Target, a bacterial sensory transduction regulator: MDKNEVLEKLEVLGFDIEEVPDFGYIFKFEGLTLLYMPDDDEDFLRFAAPNVFDVTDENRAFVLEVVNETNLTIKYSKVCAYGEQVWVFYEYRMFGGELEDIIEHSLYLLRATVALFHRKVEGSDIEVNENYDEKGEES

Starting binder, a 73-residue miniprotein: GNVKVIYYGKKEKMPEEAKKVVEKAKNDPNVKKVEVFRLLIPQKNPSEYLTLWYVKIYYKDGTTESYYFYEKQ

Predicted structure:
Amino acid sequence: MDKNEVLEKLEVLGFDIEEVPDFGYIFKFEGLTLLYMPDDDEDFLRFAAPNVFDVTDENRAFVLEVVNETNLTIKYSKVCAYGEQVWVFYEYRMFGGELEDIIEHSLYLLRATVALFHRKVEGSDIEVNENYDEKGEES
Amino acid sequence: GNVKVIYYGKKEKMPEEAKKVVEKAKNDPNVKKVEVFRLLIPQKNPSEYLTLWYVKIYYKDGTTESYYFYEKQ
């Protein structure tokens, strides 16, 4: 997928896009921080919601269970335990037209998947926090 | 002391340069909020990643400023 075409569509949809050097593009969508991660060698559309939950030694087995349960429920997106974090990816191979529709689908699906993951963690009596913050809020 | 700082990633792994930017922002009366992300750059081996810290400062006038710091391996 042409990176510039994706960026143009995101701008038309009204997003403020910031380039993250050597990585991709970051923007806000309905309270979430999302990434557009271009793939250099393939015609894939790739978005992500980074670090939606923290993984510790104490919660890892449980988090992996919730990741699995969420993935059994959803389509297109995937939830991963990645680098002591939970990430949600949306990856799609483009073969032509309908880019704007696929972008909109990816964004709403990422939001829905994050929300579903958080609800499953909350239903298990573990506190759900959109922010990683045991000591992070300071005043 | 009234600056909200939100961390997405293990705070203890933050580079010293990033820590200095965050501390300066916390003491700046014009700053409303700071977001700090520990971003994982995928490598060809999916169990490997490079780490980039992204610090976004939100000012009370609605403007923002961003900083990037690589984590040493």
């Amino acid at each position: 997928m042409d990176k510039n075409e994706v960026l143009e569509k995101l701008e038309v949809l009204g997003f403020d896009i910031e380039e993250v050097p050597d990585f991709g593009y970051i923007f806000k969508f309905e309270g979430l921080t999302l990434l557009y991660m271009p793939d250099d060698d393939e015609d894939f559309l790739r978005f992500a919601a980074p670090n939606v939950f923290d993984v510790t030694d104490e919660n890892r087995a449980f988090v992996l269970e919730v990741v699995n349960e969420t993935n059994l429920t959803i389509k297109y997106s995937k939830v991963c335990a990645y680098g002591e974090q939970v990430w949600v990816f949306y990856e799609y191979r483009m073969f032509g037209g309908e880019l704007e529709d696929i972008i909109e689908h990816s964004l709403y699906l990422l939001r829905a998947t994050v929300a579903l993951f958080h609800r499953k963690v909350e239903g298990s009596d573990i506190e759900v926090n959109e922010n990683y913050d045991e000591k992070g809020e300071e005043s | 002391g009234n600056v909200k700082v939100i961390y997405y990633g293990k705070k203890e792994k933050m580079p010293e340069e990033a820590k200095k930017v965050v501390e300066k922002a916390k003491n700046d009366p014009n700053v409303k909020k700071v977001e700090v992300f520990r971003l994982l750059i995928p490598q060809k081996n999916p169990s490997e990643y490079l780490t980039l810290w992204y610090v976004k400062i939100y000012y009370k006038d609605g403007t923002t400023e961003s900083y990037y710091f690589y984590e040493k391996q």

The site combined a largely nonpolar patch on the target (Phe23, Ile26, Pro50, Tyr82 and Trp87) with acidic side chains, including Glu18 and Glu84. The binder met it mainly with its β-strands, while its loops and first strand also reached the target's C-terminal tail. All structures and binding effects here are computed estimates that only experiments could confirm. Each candidate was made from the baseline, the best design up to that point.

## Candidate 1

Introducing Y7I + L40Y + I41T into the binder left its predicted affinity about the same. Tyr40 kept the leucine's packing against target Tyr82, Gly83, Gln85 and Trp87 and added a hydrogen bond to the Glu84 backbone. Thr41 still touched target Phe23, while Ile7 gave up target Gly136 and only grazed Asn131. Small gains and losses may have cancelled, and the starting design remained the baseline.

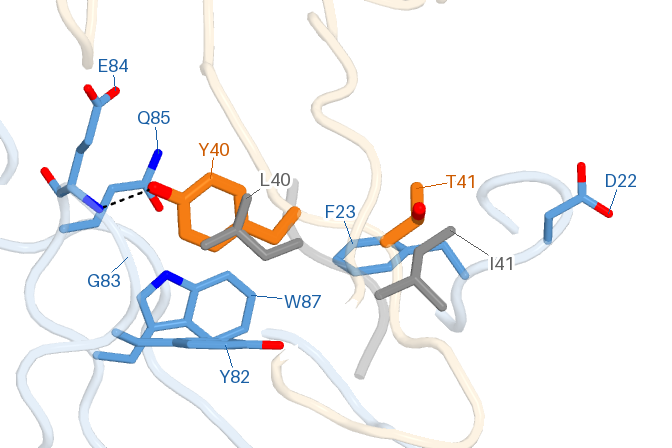
L40Y and I41T near target Phe23, Tyr82 and Trp87, with old side chains gray, new ones orange and target residues blue. Here and below, any dashes link polar atoms that lie close in one sampled model; some don't hold up in repeat predictions, and the text doesn't count them.

## Candidate 2

In the modelled complex, Y7Q + L40Y + K56G bound less favorably than the baseline. Tyr40 behaved as before, and Gln7 found no steady partner. Gly56 removed a salt bridge to target Glu18, and binder Tyr54 lost its hold on the same glutamate. Disruption around Glu18 was a plausible cause, particularly as glycine also tends to weaken a strand.

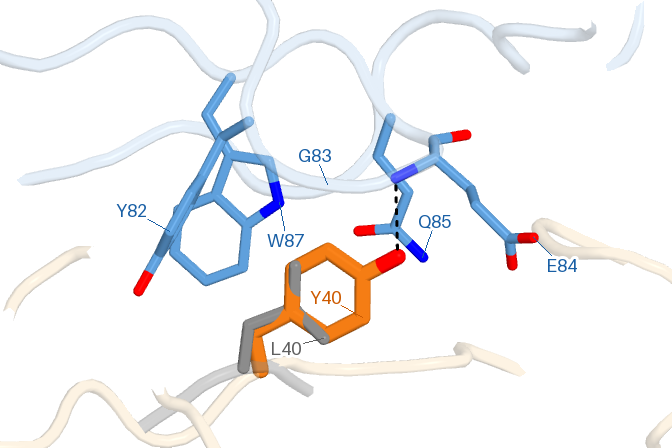
L40Y beside target Tyr82, Glu84 and Trp87.

## Candidate 3

In a word, the prediction for K10R + L39F was neutral. Arg10 preserved the salt bridge to target Glu84 and reached the Val55 backbone. Phe39 kept target Phe23 and Pro50 and added Asn51. However, binder Leu40 lost target Trp87 and binder Tyr70 lost its hydrogen bond to target Asp22, perhaps offsetting the gains. The baseline stood.

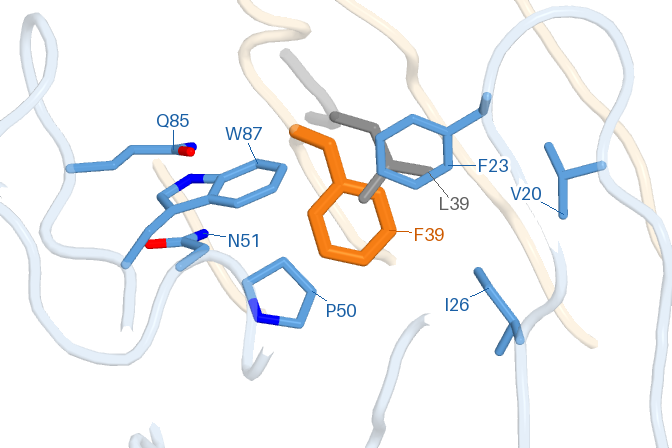
L39F among target Phe23, Pro50 and Asn51.

## Candidate 4

The R38I + L40F + Y68H variant was predicted to bind far less avidly than the baseline, and no reliable complex emerged. The substitutions touched two parts of the interface at once: binder Arg38 and Leu40 had engaged the target around Gln85, while binder Tyr68 had hydrogen-bonded to target Glu18 and Glu19 and rested on Val20 and Pro21. Their separate effects could not be resolved.

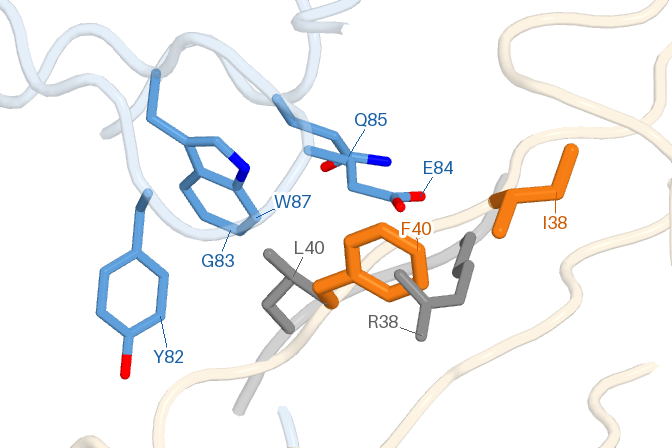
R38I and L40F near target Tyr82, Glu84 and Gln85.

## Candidate 5

K10H was computed to be an affinity-enhancing change. The lysine in this binder loop had formed a salt bridge with target Glu84. Histidine gave that up but packed against target Asp54 and Glu84, hydrogen-bonding to the Val55 and Glu84 backbones and, through its own main chain, to Asp54. A compact polar ring apparently fitted between these target loops better than a flexible lysine. This design became the baseline.

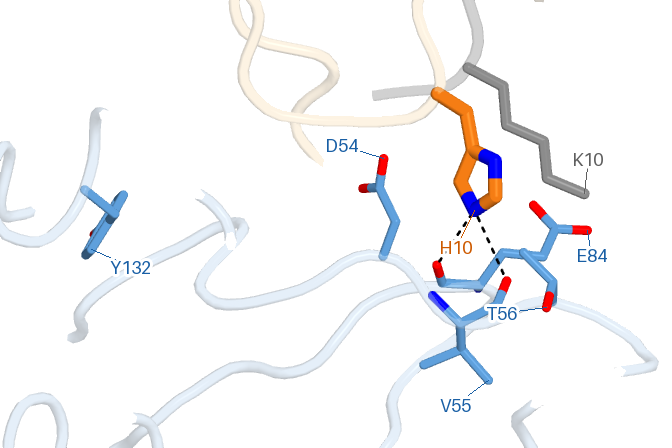
K10H among target Asp54, Val55 and Glu84.

## Candidate 6

For P42W + K56Y, the model expected binding to fall sharply and could not place the binder with confidence. Binder Pro42 had nestled against target Met37 and Tyr82, where tryptophan may have been too large. Tyrosine at binder position 56 also removed the positive charge facing target Glu18. Either substitution could have been responsible.

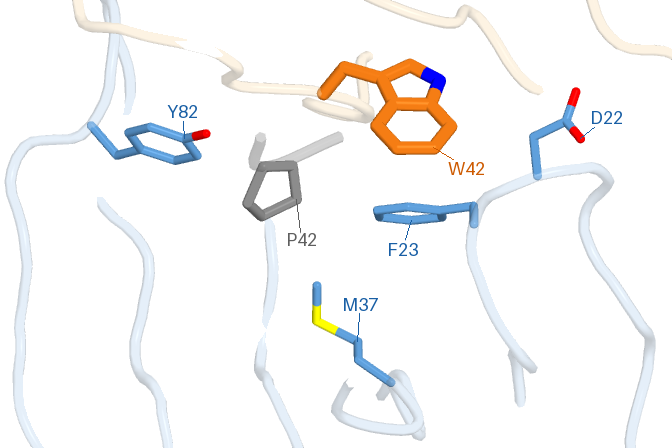
P42W overlaid near target Phe23, Met37 and Tyr82.

## Candidate 7

Introducing K13R left predicted affinity essentially unchanged. Arginine formed the same salt bridge to target Glu84 as lysine, suggesting that either cation served in this binder loop. Binder Tyr8 and His10 lost contacts with little apparent cost, and the substitution was not retained.

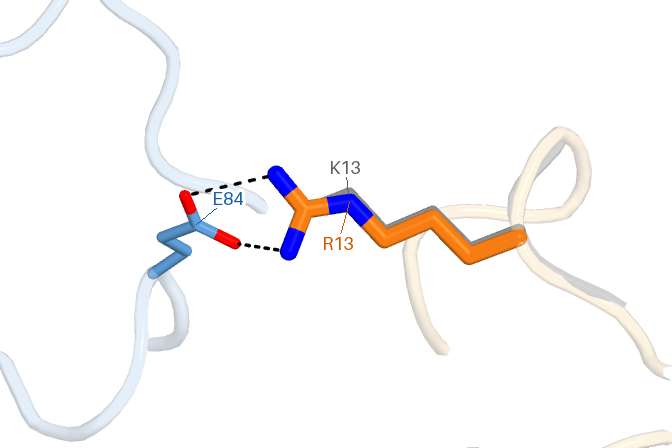
K13R facing target Glu84.

## Candidate 8

Modelled with the target, F37M + P42V + Y68H bound far less favorably than the baseline and had no dependable binding geometry. Binder Phe37 had covered target Thr33 and Pro50, and binder Pro42 had touched target Met37 and Tyr82. This was the second large loss involving His68, which may be too short to replace tyrosine at target Glu18, but it was never tested alone.

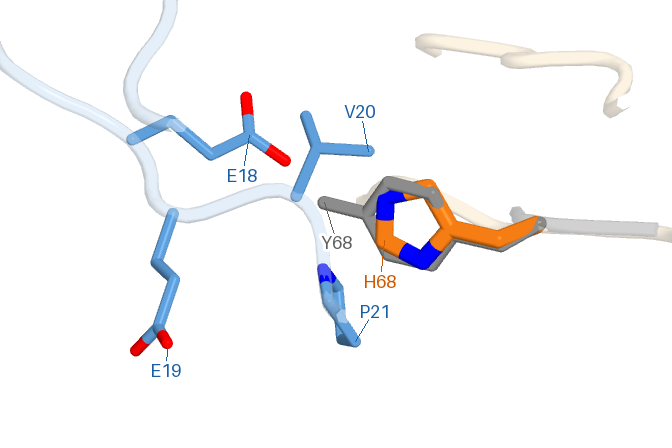
Y68H beside target Glu18, Val20 and Pro21.

## Candidate 9

The computed verdict on K32N + L39E + Q43F was much worse, with no credible complex. Binder Lys32 and Gln43 had made no lasting target contacts, whereas Leu39 had lain against target Phe23 and Pro50. Glu39 was therefore the leading suspect, since burying a carboxylate on a nonpolar surface strips away its water without supplying a partner.

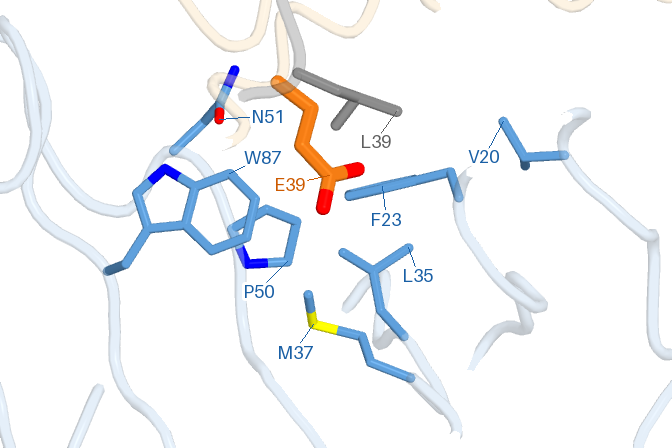
L39E overlaid among target Phe23, Leu35 and Pro50.

## Candidate 10

The I6N + L39F variant was expected to bind more avidly than the baseline. Neither isoleucine nor asparagine at binder position 6 held a target contact. Phe39 extended the leucine's packing from target Phe23 and Pro50 to Ile26 and Leu35, and binder Leu52 also reached target Phe23. Fuller hydrophobic packing was a reasonable explanation, although L39F had brought no net gain alongside K10R, so context seemed to matter. Both substitutions entered the baseline.

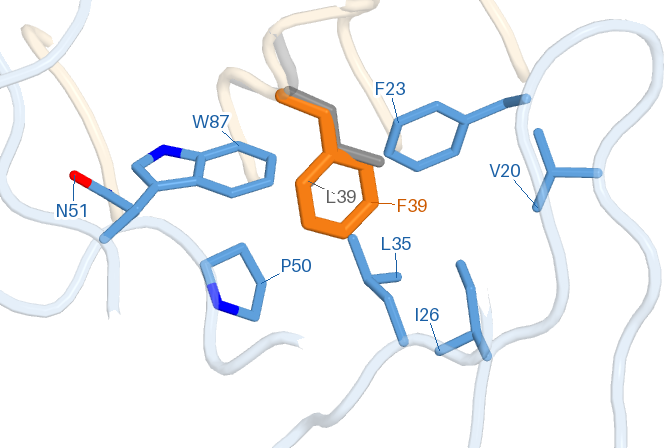
L39F among target Phe23, Ile26, Leu35 and Pro50.

## Candidate 11

E35H + F39R was a strongly affinity-reducing change in the calculations, which left the binder's position uncertain. His35 removed the acidic partner of target Lys28, and Arg39 put a charge where phenylalanine had met four nonpolar target residues. Together with Glu39, this suggested that the patch disfavored either charge, though both came with other substitutions.

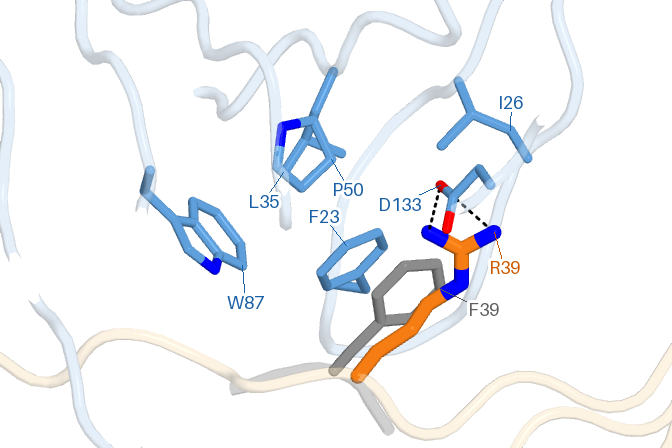
F39R near target Phe23, Ile26, Leu35 and Pro50.

## Candidate 12

With H10P + L40E, binding was predicted to fall. Pro10, which cannot donate hydrogen bonds, lost all of the histidine's contacts with target Asp54, Val55 and Glu84. Glu40 hydrogen-bonded to the target's Glu84 backbone and to Gln85, but it left Trp87 and brought its negative charge close to that of Glu84. Both substitutions probably carried a cost.

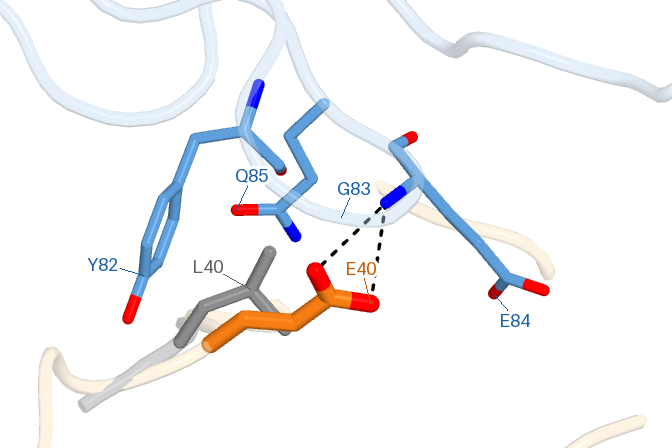
L40E beside target Tyr82, Glu84 and Gln85.

## Candidate 13

Introducing K56P alone lowered the binder's predicted affinity. The salt bridge to target Glu18 disappeared, as it had with glycine, and proline offered no contact in return. Binder Tyr8 also came away from target Asn51. Because proline disrupts β-sheet hydrogen bonding, the loss could have reflected a distorted strand as well as the missing charge.

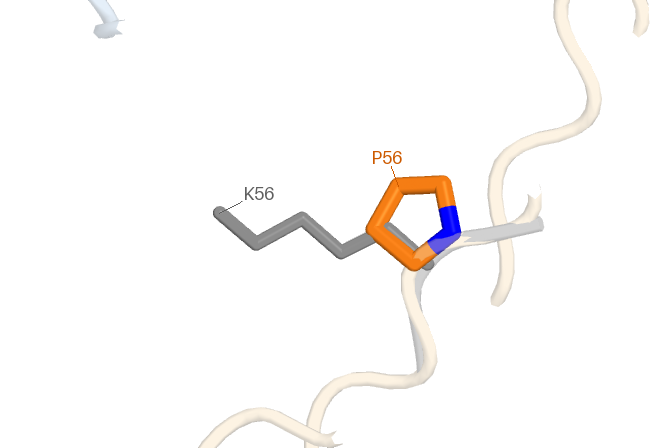
K56P, with no target residue close enough to be drawn.

## Candidate 14

In the model, L40W + Y70M bound far less favorably than the baseline and lacked a well-defined pose. Tryptophan may have crowded target Tyr82, Gln85 and Trp87, although tyrosine had fitted there earlier. Met70 could not reproduce the tyrosine's hydrogen bond to the target Pro21 backbone. The blame could not be divided between them.

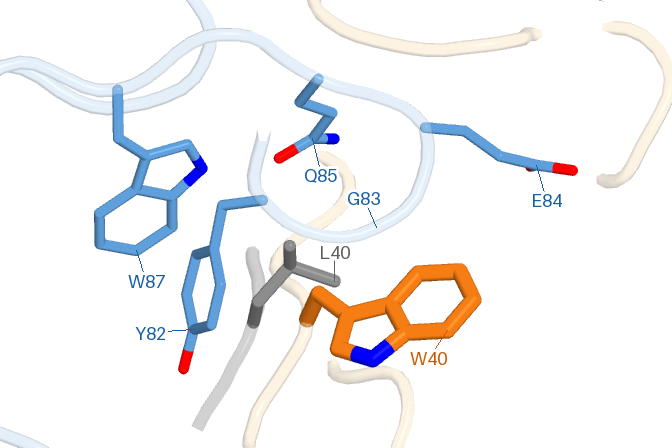
L40W near target Tyr82, Gln85 and Trp87.

## Candidate 15

In brief, F39Y + Y70F was predicted to be much worse. The pair added one hydroxyl and removed another, and the binder shifted on the target. Tyr39 kept target Phe23 and Pro50 but traded Ile26 and Leu35 for Asn51, consistent with a polar tip being unwelcome in the nonpolar patch. Phe70 lost the hydrogen bond to target Pro21 and scarcely reached it. Either hydroxyl may have mattered.

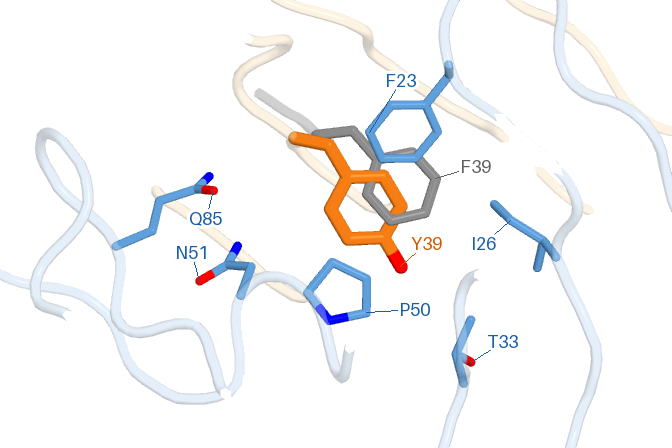
F39Y among target Phe23, Ile26, Pro50 and Asn51.

## Candidate 16

The K13N + Y49A variant was expected to bind less avidly than the baseline. Neutral Asn13 lost the salt bridge to target Glu84 that both lysine and arginine had supplied. Ala49 only brushed target Tyr82, where the tyrosine ring had covered Tyr82 and Gly83. New backbone hydrogen bonds from binder residues 40 and 41 apparently did not compensate.

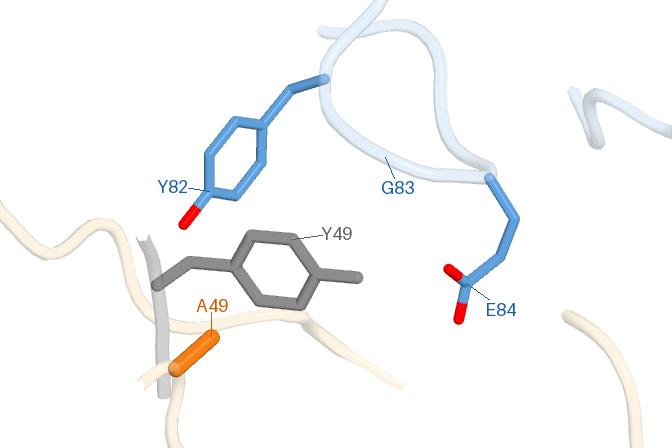
Y49A beside target Tyr82, Gly83 and Glu84.

## Candidate 17

L40R + Y68W was computed to be a severely affinity-reducing change. Arg40 gained a salt bridge to target Glu84 but lost packing with Tyr82, Gln85 and Trp87. Trp68 touched target Val20 and Ile26 but gave up Pro21 and the hydrogen bond to Glu18. Binder His10 also withdrew from target Asp54. One new charge pair seemed insufficient to cover these losses.

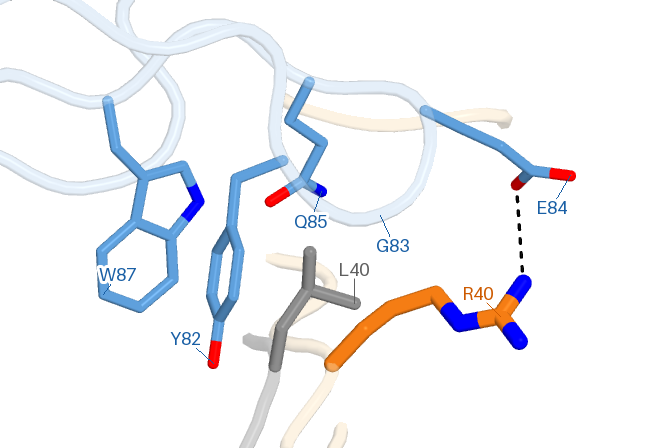
L40R near target Gly83, Glu84 and Trp87.

## Candidate 18

For H10R + L40N + I41L, the model expected binding to rise. Asn40 gave up most of the leucine's packing but hydrogen-bonded to the target Glu84 backbone and, through its main chain, to Gln85. Unlike Glu40, it did so without a repelling charge. Leu41 kept target Phe23 and took over the contact with Trp87. Arg10 retained only packing on target Asp54.

Farther away, binder Val3 and Val5 paired backbone to backbone with target Ser139 and Glu137, a gain the local contacts did not explain. No single substitution could be credited, and all three were kept.

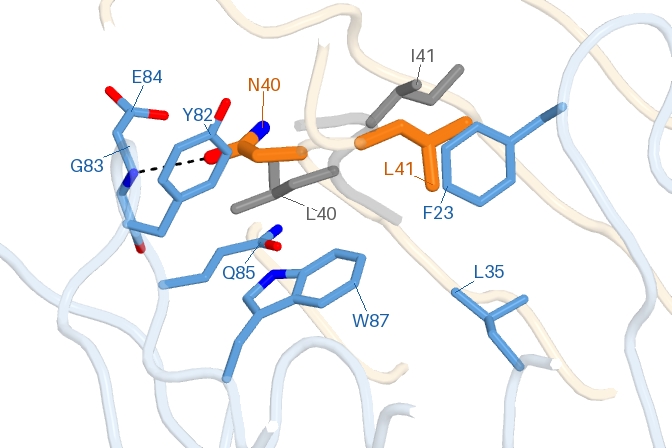
L40N and I41L among target Phe23, Glu84, Gln85 and Trp87.

## The resulting design

Candidate 18 was the best overall, with a confidently modelled interface and predicted binding far better than at the start. Its net substitutions were I6N + K10R + L39F + L40N + I41L.

Final binder: GNVKVNYYGRKEKMPEEAKKVVEKAKNDPNVKKVEVFRFNLPQKNPSEYLTLWYVKIYYKDGTTESYYFYEKQ

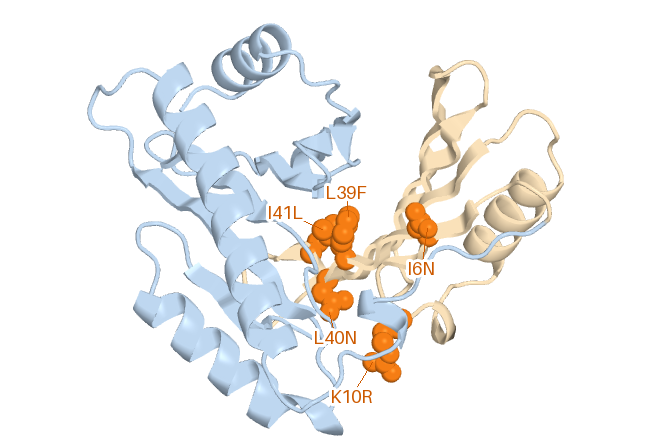
The final complex, with the target pale blue, the binder pale orange and side chains that differ from the start as orange spheres.

## What the predictions favored

At the center, the predictions favored nonpolar binder side chains: phenylalanine at 39 against target Ile26 and Pro50, leucine at 41 against target Phe23 and Trp87, and proline at 42 and tyrosine at 49 against target Tyr82. Binder position 40 was more flexible, accepting leucine or tyrosine and, alongside Leu41, a small neutral asparagine that bonded to the target backbone.

Around this center, they favored binder Tyr54, Lys56 and Tyr68 gathered on target Glu18, binder Tyr70 at target Pro21, a cation at binder position 13 for target Glu84, and binder Glu35 for target Lys28. Position 10 suited a hydrogen-bonding side chain, with histidine giving the only gain traced to one substitution and arginine serving in the final design.

The changes to avoid were a charge or hydroxyl at binder position 39, a charge, phenylalanine or tryptophan at 40, proline at 10, and replacement of Pro42, Lys56, Tyr68 or Tyr70. Apart from K56P, these warnings came from combined substitutions and were therefore less certain for any one position.